The binder covers a patch of Actinomycetes crystallin where a helix runs beside several loops, presenting aromatic and aliphatic side chains among a few charged ones. All structures and effects described here are predicted, and none rests on a binding measurement.

The target sequence: MTGRRAATTLWRPTGPTELALVRELDWRAWPPRLPEQPIFYPVLNEDYAVRIARDWNVKHDGAGYVTRFDVDTEFLSRYPVRQAGGRTILELWVPAEELDEFNAHIVGEIQVVHEFP

The starting binder, a nanobody of 123 residues: QLQLVETGGGLVKPGGSLRLSCVVSGFTVSDHPMAWVRQAPGKELEWVSTIFQEFGATYYEDSVRGRFTISTDNAKNTLYLQMSSLKPEDTAVYYCARQYGMYPYFAENYDPWGQGTQVTVSS

Co-folded model of the target and the binder:
Amino acid sequence: MTGRRAATTLWRPTGPTELALVRELDWRAWPPRLPEQPIFYPVLNEDYAVRIARDWNVKHDGAGYVTRFDVDTEFLSRYPVRQAGGRTILELWVPAEELDEFNAHIVGEIQVVHEFP
Amino acid sequence: QLQLVETGGGLVKPGGSLRLSCVVSGFTVSDHPMAWVRQAPGKELEWVSTIFQEFGATYYEDSVRGRFTISTDNAKNTLYLQMSSLKPEDTAVYYCARQYGMYPYFAENYDPWGQGTQVTVSS
Repeated sequence: MTGRRAATTLWRPTGPTELALVRELDWRAWPPRLPEQPIFYPVLNEDYAVRIARDWNVKHDGAGYVTRFDVDTEFLSRYPVRQAGGRTILELWVPAEELDEFNAHIVGEIQVVHEFP
Repeated sequence: QLQLVETGGGLVKPGGSLRLSCVVSGFTVSDHPMAWVRQAPGKELEWVSTIFQEFGATYYEDSVRGRFTISTDNAKNTLYLQMSSLKPEDTAVYYCARQYGMYPYFAENYDPWGQGTQVTVSS
């Protein structure tokens, strides 16, 4: 293979309930969105995910986790990068109906890289 | 200049209703997530509700779900919050703000902010 497809690293802060579902999906996919959750929104900066997991998820969910996963870069080009504050607060917005296709372009496994009790 | 101006606050008895308005100039309300955020005396900012017109979605903080409704009138470039079944715990200054991103948790997730309108729920 002459071309190894480029991958873009994404992060997602999450709580214990979603993490358990990711574990049940063998760390290979994000679970389907609930009807009230029309958007899946991973972030492009680890520090932003850490802040959310540490400062919000712990308080509201009892624990916080930062996950890290890679996605095919060419596939991601369909989603504009959204600046969600300062220059390092960047997100992608994935419609819930596209999440199955998004999961199919995850490279490798979803990894927990930070835990906050 | 970017400007958001809230109106419609006031004193109301428990169980009452108010409609807050936020007239926006300098940007188009339908192009951005728009939020209501409140601050009770001596408390931290608390996100209330967000409307994402791009995705046709509305989100509410748990304590207001079913009682408050966020909406827009795009022709008037105006954001609304219809509040009903008001409780003393809803007493706060209410701000409208343009939200950046999907996470509503921090003050840095909003720019610009309105000046706020006082809502007081009291017997």

Numbering runs sequentially along each chain and follows no antibody scheme. The target helix carries Y48, R51, I52, D55 and W56, and faces the binder's CDR3 loop, which also reaches target Y41, A84, E91 and W93. The binder's CDR2 lies against target P38 and I39. Each variant is made from, and compared with, the best design so far, called the parent sequence.

Swapping in Y105I and F106L is predicted to leave binding about as good as before. In CDR3, isoleucine 105 meets target I52 and W56, as tyrosine does. Leucine 106 keeps target R51 but trades I52 and D55 for Y48 and I89, while binder Y103 and N109 lose their hold on target Y48. Gains and losses may roughly cancel, and neither change is kept.

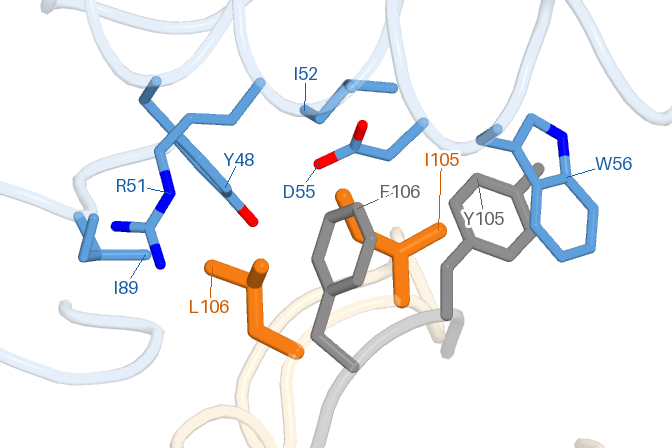
Y105I and F106L near target Y48, I52, W56 and I89, with old side chains gray, new ones orange and target residues blue. Only one of the repeated predictions is pictured each time, with dashes for its possible hydrogen bonds; the text follows the consensus of the predictions, so the two can differ.

Binding-wise, the Y103L and E108M variant is predicted to be severely impaired. In the parent sequence, binder Y103 nestles among target P13, Y41, V43, Y48, I52 and E91 and hydrogen-bonds to the Y41 backbone, while binder E108 pairs with target R51. The variant cannot be placed reliably on the target. Losing the ring, its hydroxyl or the negative charge could each contribute.

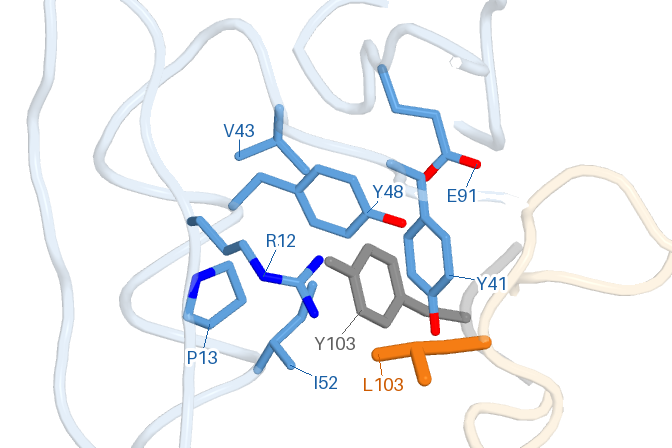
Y103L among target P13, Y41, V43, Y48, I52 and E91.

In simulations of the complex, the T58R and Y105A variant binds far more favorably than the parent sequence. Position 58 in CDR2, previously without a stable partner, forms a backbone-to-backbone hydrogen bond with target E36. Alanine 105 gives up target I52 but keeps W56, which the binder's framework W47 now touches too. A smaller side chain may let the binder settle differently, though neither change can be credited alone. Both are carried forward.

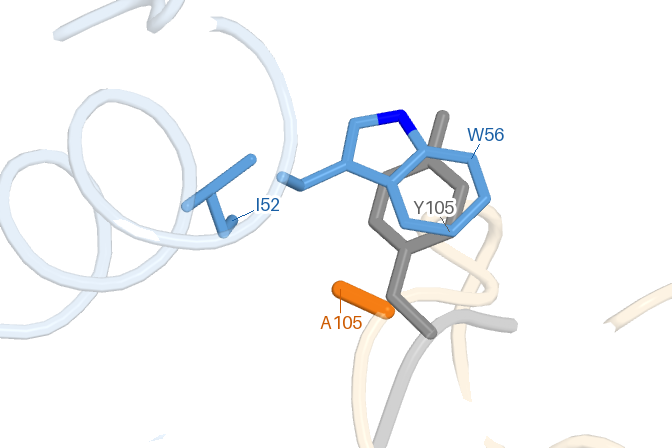
Y105A beside target I52 and W56.

The A105I variant, built from this new parent sequence, is predicted to be the weaker binder. Isoleucine reaches target I52 as well as W56, but binder R58 loses its bond to target E36, binder A57 leaves target I39, and binder E44 loses a salt bridge to target K59. Extra bulk against the helix seems to cost contacts elsewhere.

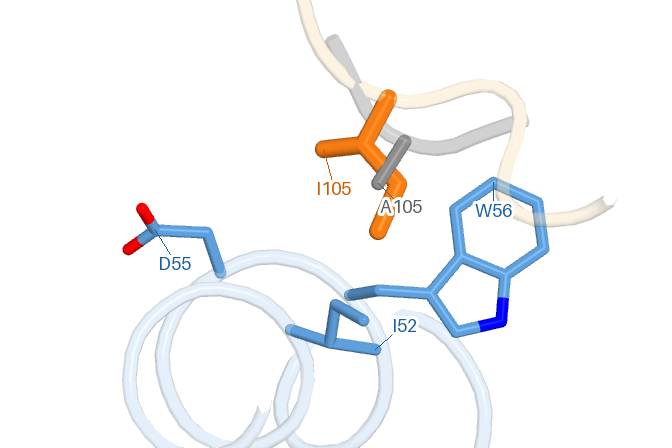
A105I beside target I52, D55 and W56.

Together, Y59R and P104V are predicted to be unfavorable for binding. Binder Y59 rests on target Q37, whereas arginine only grazes E36 and Y41. Binder P104 lies against target W56, whereas valine finds no lasting partner, and binder W47 also leaves that tryptophan. Both sites lose packing, which a regained salt bridge from binder E54 to target R82 apparently cannot offset.

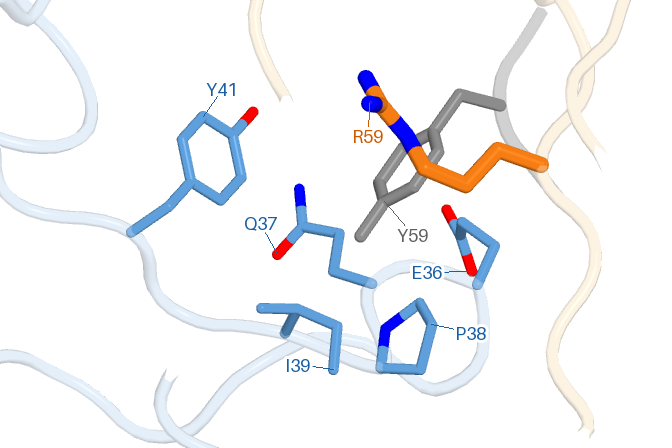
Y59R near target E36, Q37, P38 and Y41.

Swapping in D31S and Q53R is expected to give a stronger binder. Neither position, in CDR1 and CDR2 respectively, holds a steady contact with the target before or after, and binder Y103 loses its contact with target Y48. The contacts therefore do not explain the gain. The pair makes the binder more positive, which might matter at a distance. Both changes join the parent sequence.

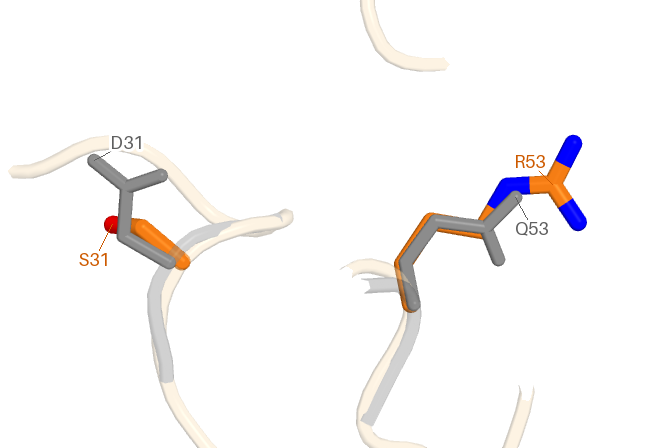
D31S and Q53R, with no target residue near enough to be drawn.

For binding, the A57Y and F106E variant is computed to be greatly impaired. Binder A57 fits against target P38 and I39, and binder F106 spreads over target Y48, R51, I52 and D55. No dependable arrangement emerges for the variant. Tyrosine may crowd the loop, while glutamate would replace a nonpolar ring with a negative charge close to target D55.

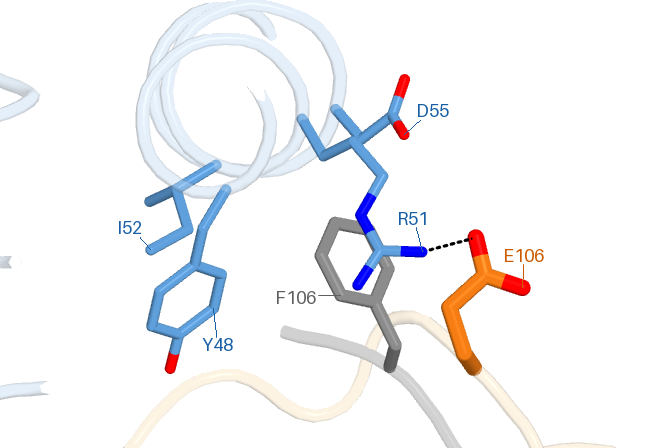
F106E beside target Y48, R51, I52 and D55.

In the modelled complex, the Y100L variant binds much more favorably than the parent sequence. This CDR3 position touches target A84 with either side chain, and elsewhere binder F55 and A57 lose contact with target W93 and I39, respectively. Leucine may suit the small nonpolar surface of A84 better than a large ring does, but the contacts alone do not account for the gain. Y100L is carried forward.

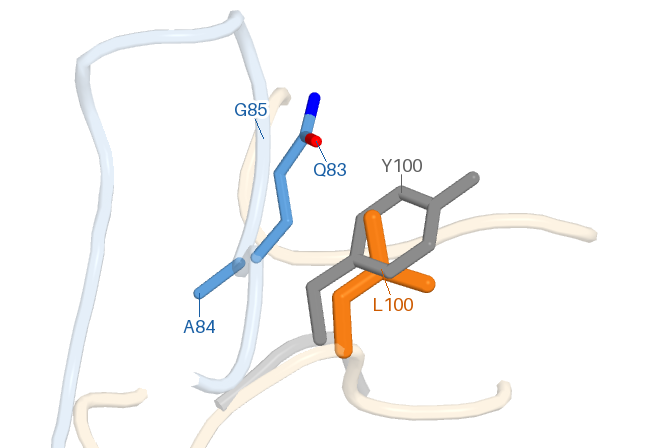
Y100L beside target Q83, A84 and G85.

Built from that parent sequence, the L100K and A105F variant is predicted to be by far the weaker binder. Lysine keeps target A84 and adds packing and a hydrogen bond at the G85 backbone, and phenylalanine adds target I52. Yet binder W47 and P104 both come off target W56. The ring may displace them, and partly burying the lysine's charge may cost more than its bond returns.

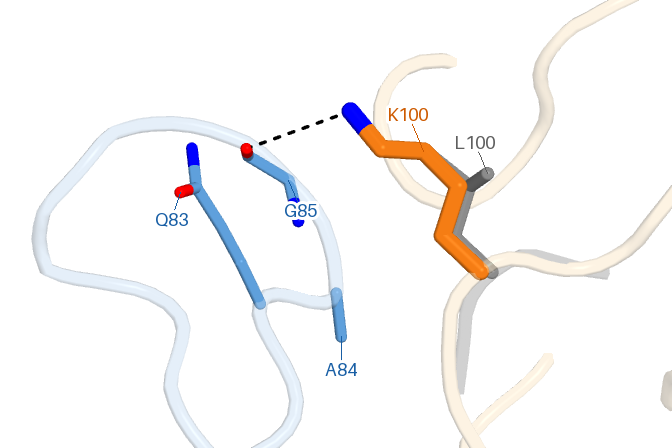
L100K beside target Q83, A84 and G85.

R58Q is predicted to be neutral for binding. Glutamine makes the same main-chain hydrogen bond with target E36 as arginine does. Such a bond uses no side-chain atoms, which probably explains the tolerance and suggests that a positive charge is unnecessary here. The parent sequence retains R58.

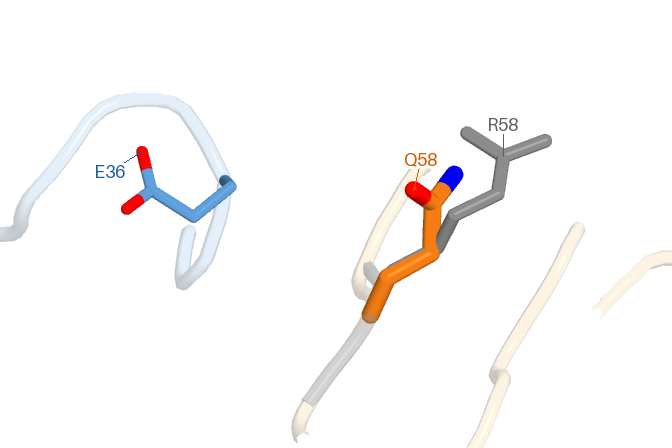
R58Q beside target E36.

Swapping in A105L is predicted to leave a much weaker binder. Leucine extends beyond target W56 to I52 and D55, while its binder neighbor F106 loses target Y48 and I52. The two side chains appear to compete for one stretch of helix, so new contacts at 105 come at the ring's expense.

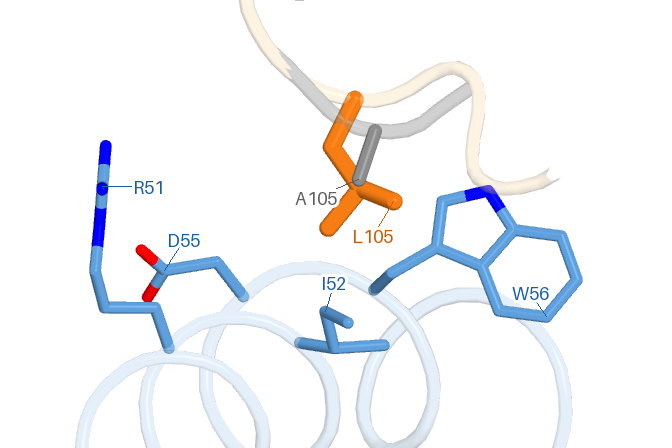
A105L against target R51, I52, D55 and W56.

Binding-wise, the Y103N and F106V variant is expected to be badly impaired. The parent sequence sets these two aromatic rings against target I52, with Y103 also reaching target Y41 and F106 lying along the helix. The variant has no trustworthy bound structure. Asparagine retains polarity and valine retains nonpolar character, but both are probably too short to cover those surfaces.

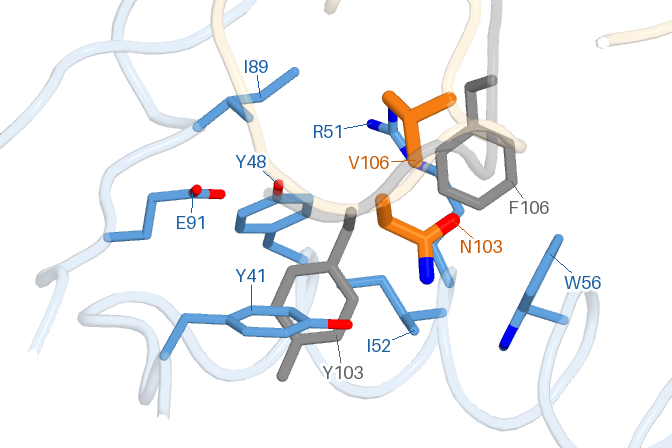
Y103N and F106V near target Y41, Y48, R51, I52 and E91.

In simulations, the Y103A and P104H variant binds far less favorably than the parent sequence. Histidine still touches target W56, as proline does. Alanine 103 makes only a backbone hydrogen bond to target E91, giving up all of tyrosine's packing and its bond to target Y41. The vacated pocket is a likely cause, although the histidine may contribute.

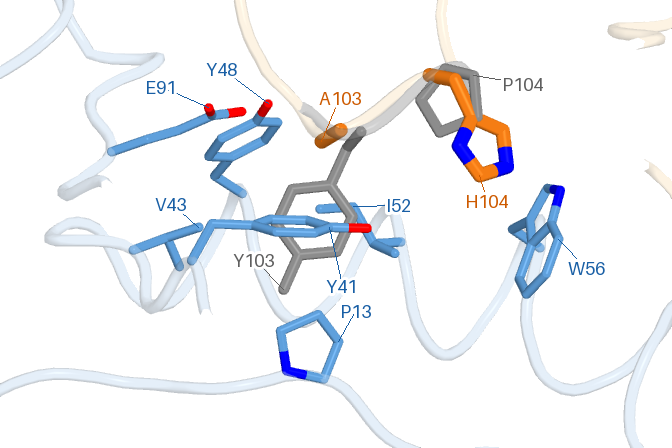
Y103A and P104H near target P13, Y41, V43, W56 and E91.

The L100Y and A105I variant, made from the same parent sequence, is computed to be much the weaker binder. The side chains facing target A84 and W56 both grow, and the binder's placement becomes too uncertain to assign contacts. The result agrees with the earlier single changes, which favor leucine over tyrosine at 100 and alanine over isoleucine at 105.

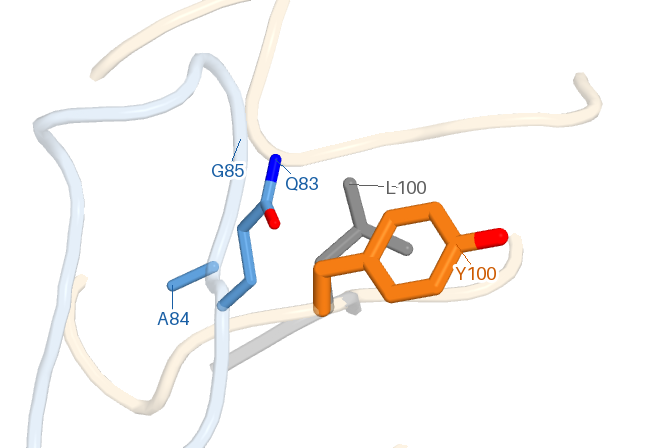
L100Y beside target Q83, A84 and G85.

A105P is unfavorable for predicted binding. Proline keeps alanine's contact with target W56, and binder E61 even gains a hydrogen bond to target H60, so the contacts offer no explanation. A second proline directly after binder P104 may restrict the shape of CDR3, suggesting that compactness alone is insufficient here.

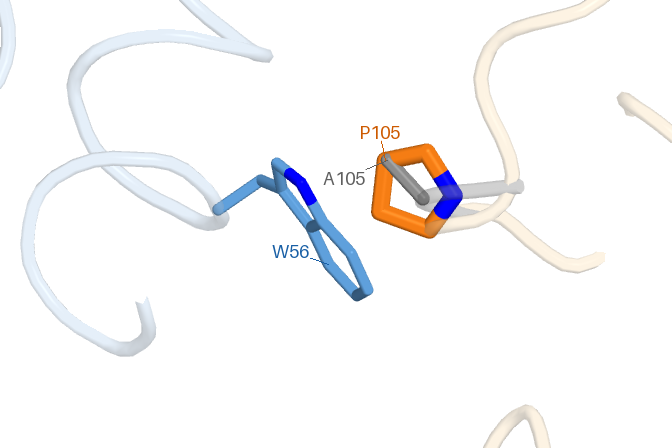
A105P beside target W56.

Swapping in A57K is expected to weaken binding greatly. Lysine keeps alanine's contact with target P38, adds E36 and hydrogen-bonds to the P35 backbone, but binder Y59 loses target Q37. The long, charged side chain may disturb how CDR2 sits on this loop, or be costly to strip of water.

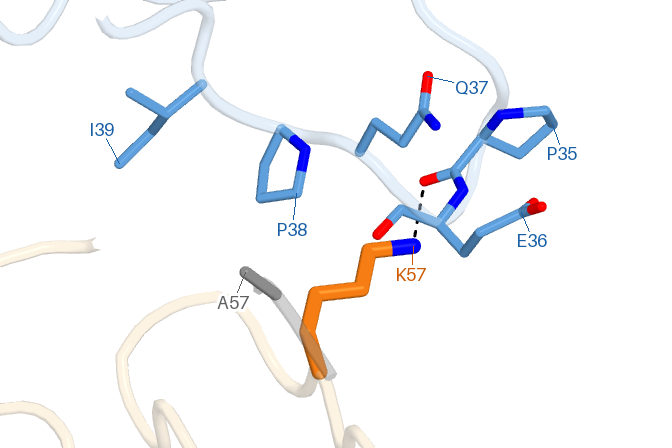
A57K along target P35, E36, Q37 and P38.

In terms of binding, the G101E and F106R variant is predicted to be sharply impaired. Binder G101 just brushes target A84, E91 and W93, so glutamate would add bulk near a like charge. Arginine at 106 would remove the ring from the helix and bring a positive charge near target R51. Both explanations are tentative, since the variant yields no reliable complex.

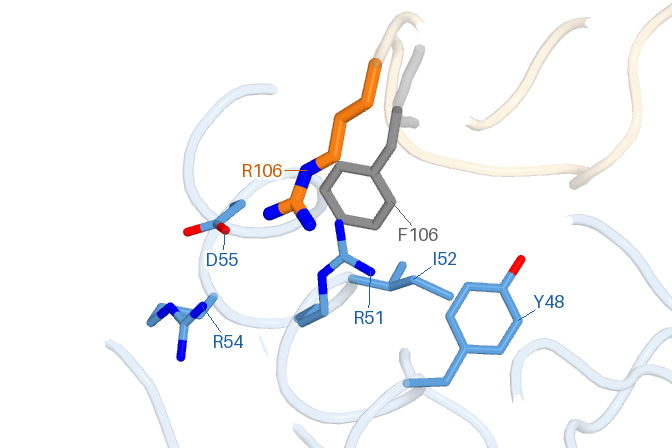
F106R, laid onto the pose of the parent sequence, near target Y48, R51, I52 and D55.

The pairing of P104I and E108W is predicted to be strongly unfavorable for binding. Isoleucine still meets target W56, though binder W47 no longer does. Tryptophan exchanges the salt bridge with target R51 for packing against target Y48 and I89, and binder F106 and N109 both lose Y48. The large ring plausibly disrupts an existing network, but its effect is not separated from that of P104I.

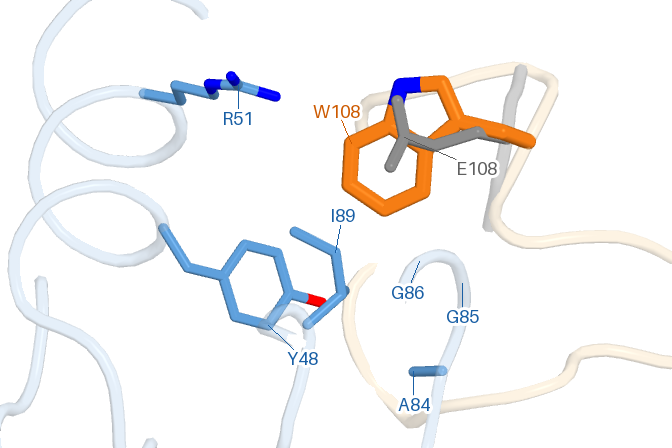
E108W near target Y48, R51, A84 and I89.

The best design overall carries D31S, Q53R, T58R, Y100L and Y105A. It is predicted to bind far better than the starting nanobody, and its interface is modelled with confidence.

Its sequence: QLQLVETGGGLVKPGGSLRLSCVVSGFTVSSHPMAWVRQAPGKELEWVSTIFREFGARYYEDSVRGRFTISTDNAKNTLYLQMSSLKPEDTAVYYCARQLGMYPAFAENYDPWGQGTQVTVSS

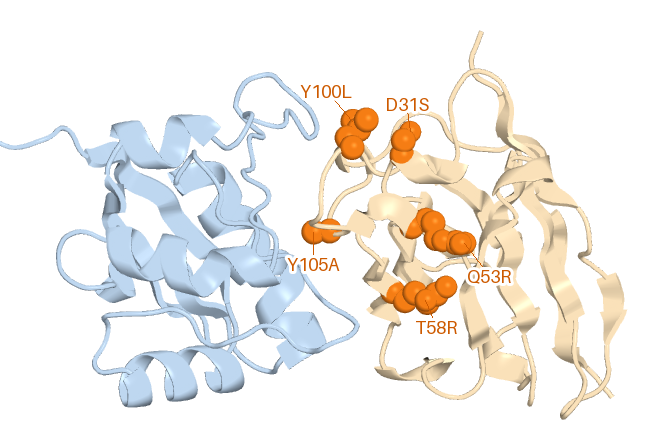
The final complex, with the target pale blue, the binder pale orange and side chains that differ from the start as orange spheres.

Against this target, the predictions favor a CDR3 with two aromatic anchors: tyrosine at 103, filling the pocket by target P13, Y41, V43 and I52, and phenylalanine at 106, lying along the helix. The evidence for both comes from paired changes, one of which tolerates leucine at 106. Around them, binder M102 covers target I39, Y41 and W93, while binder E108 and N109 make polar links to target R51 and Y48.

Single changes support leucine at 100 and alanine at 57 and 105, the last sharing target W56 with binder W47 and P104. In CDR2, F52 and F55 cover target I39, and position 58 bonds through its backbone, accepting arginine or glutamine. Binder S31 and R53 are favored as a pair, for no evident structural reason.

The predictions discourage bulk or proline at 105, long side chains at 57, and combinations that shrink 103, put a charge at 106 or remove the charge at 108. A side chain that gains contacts of its own is often a poor trade here when other binder residues lose theirs.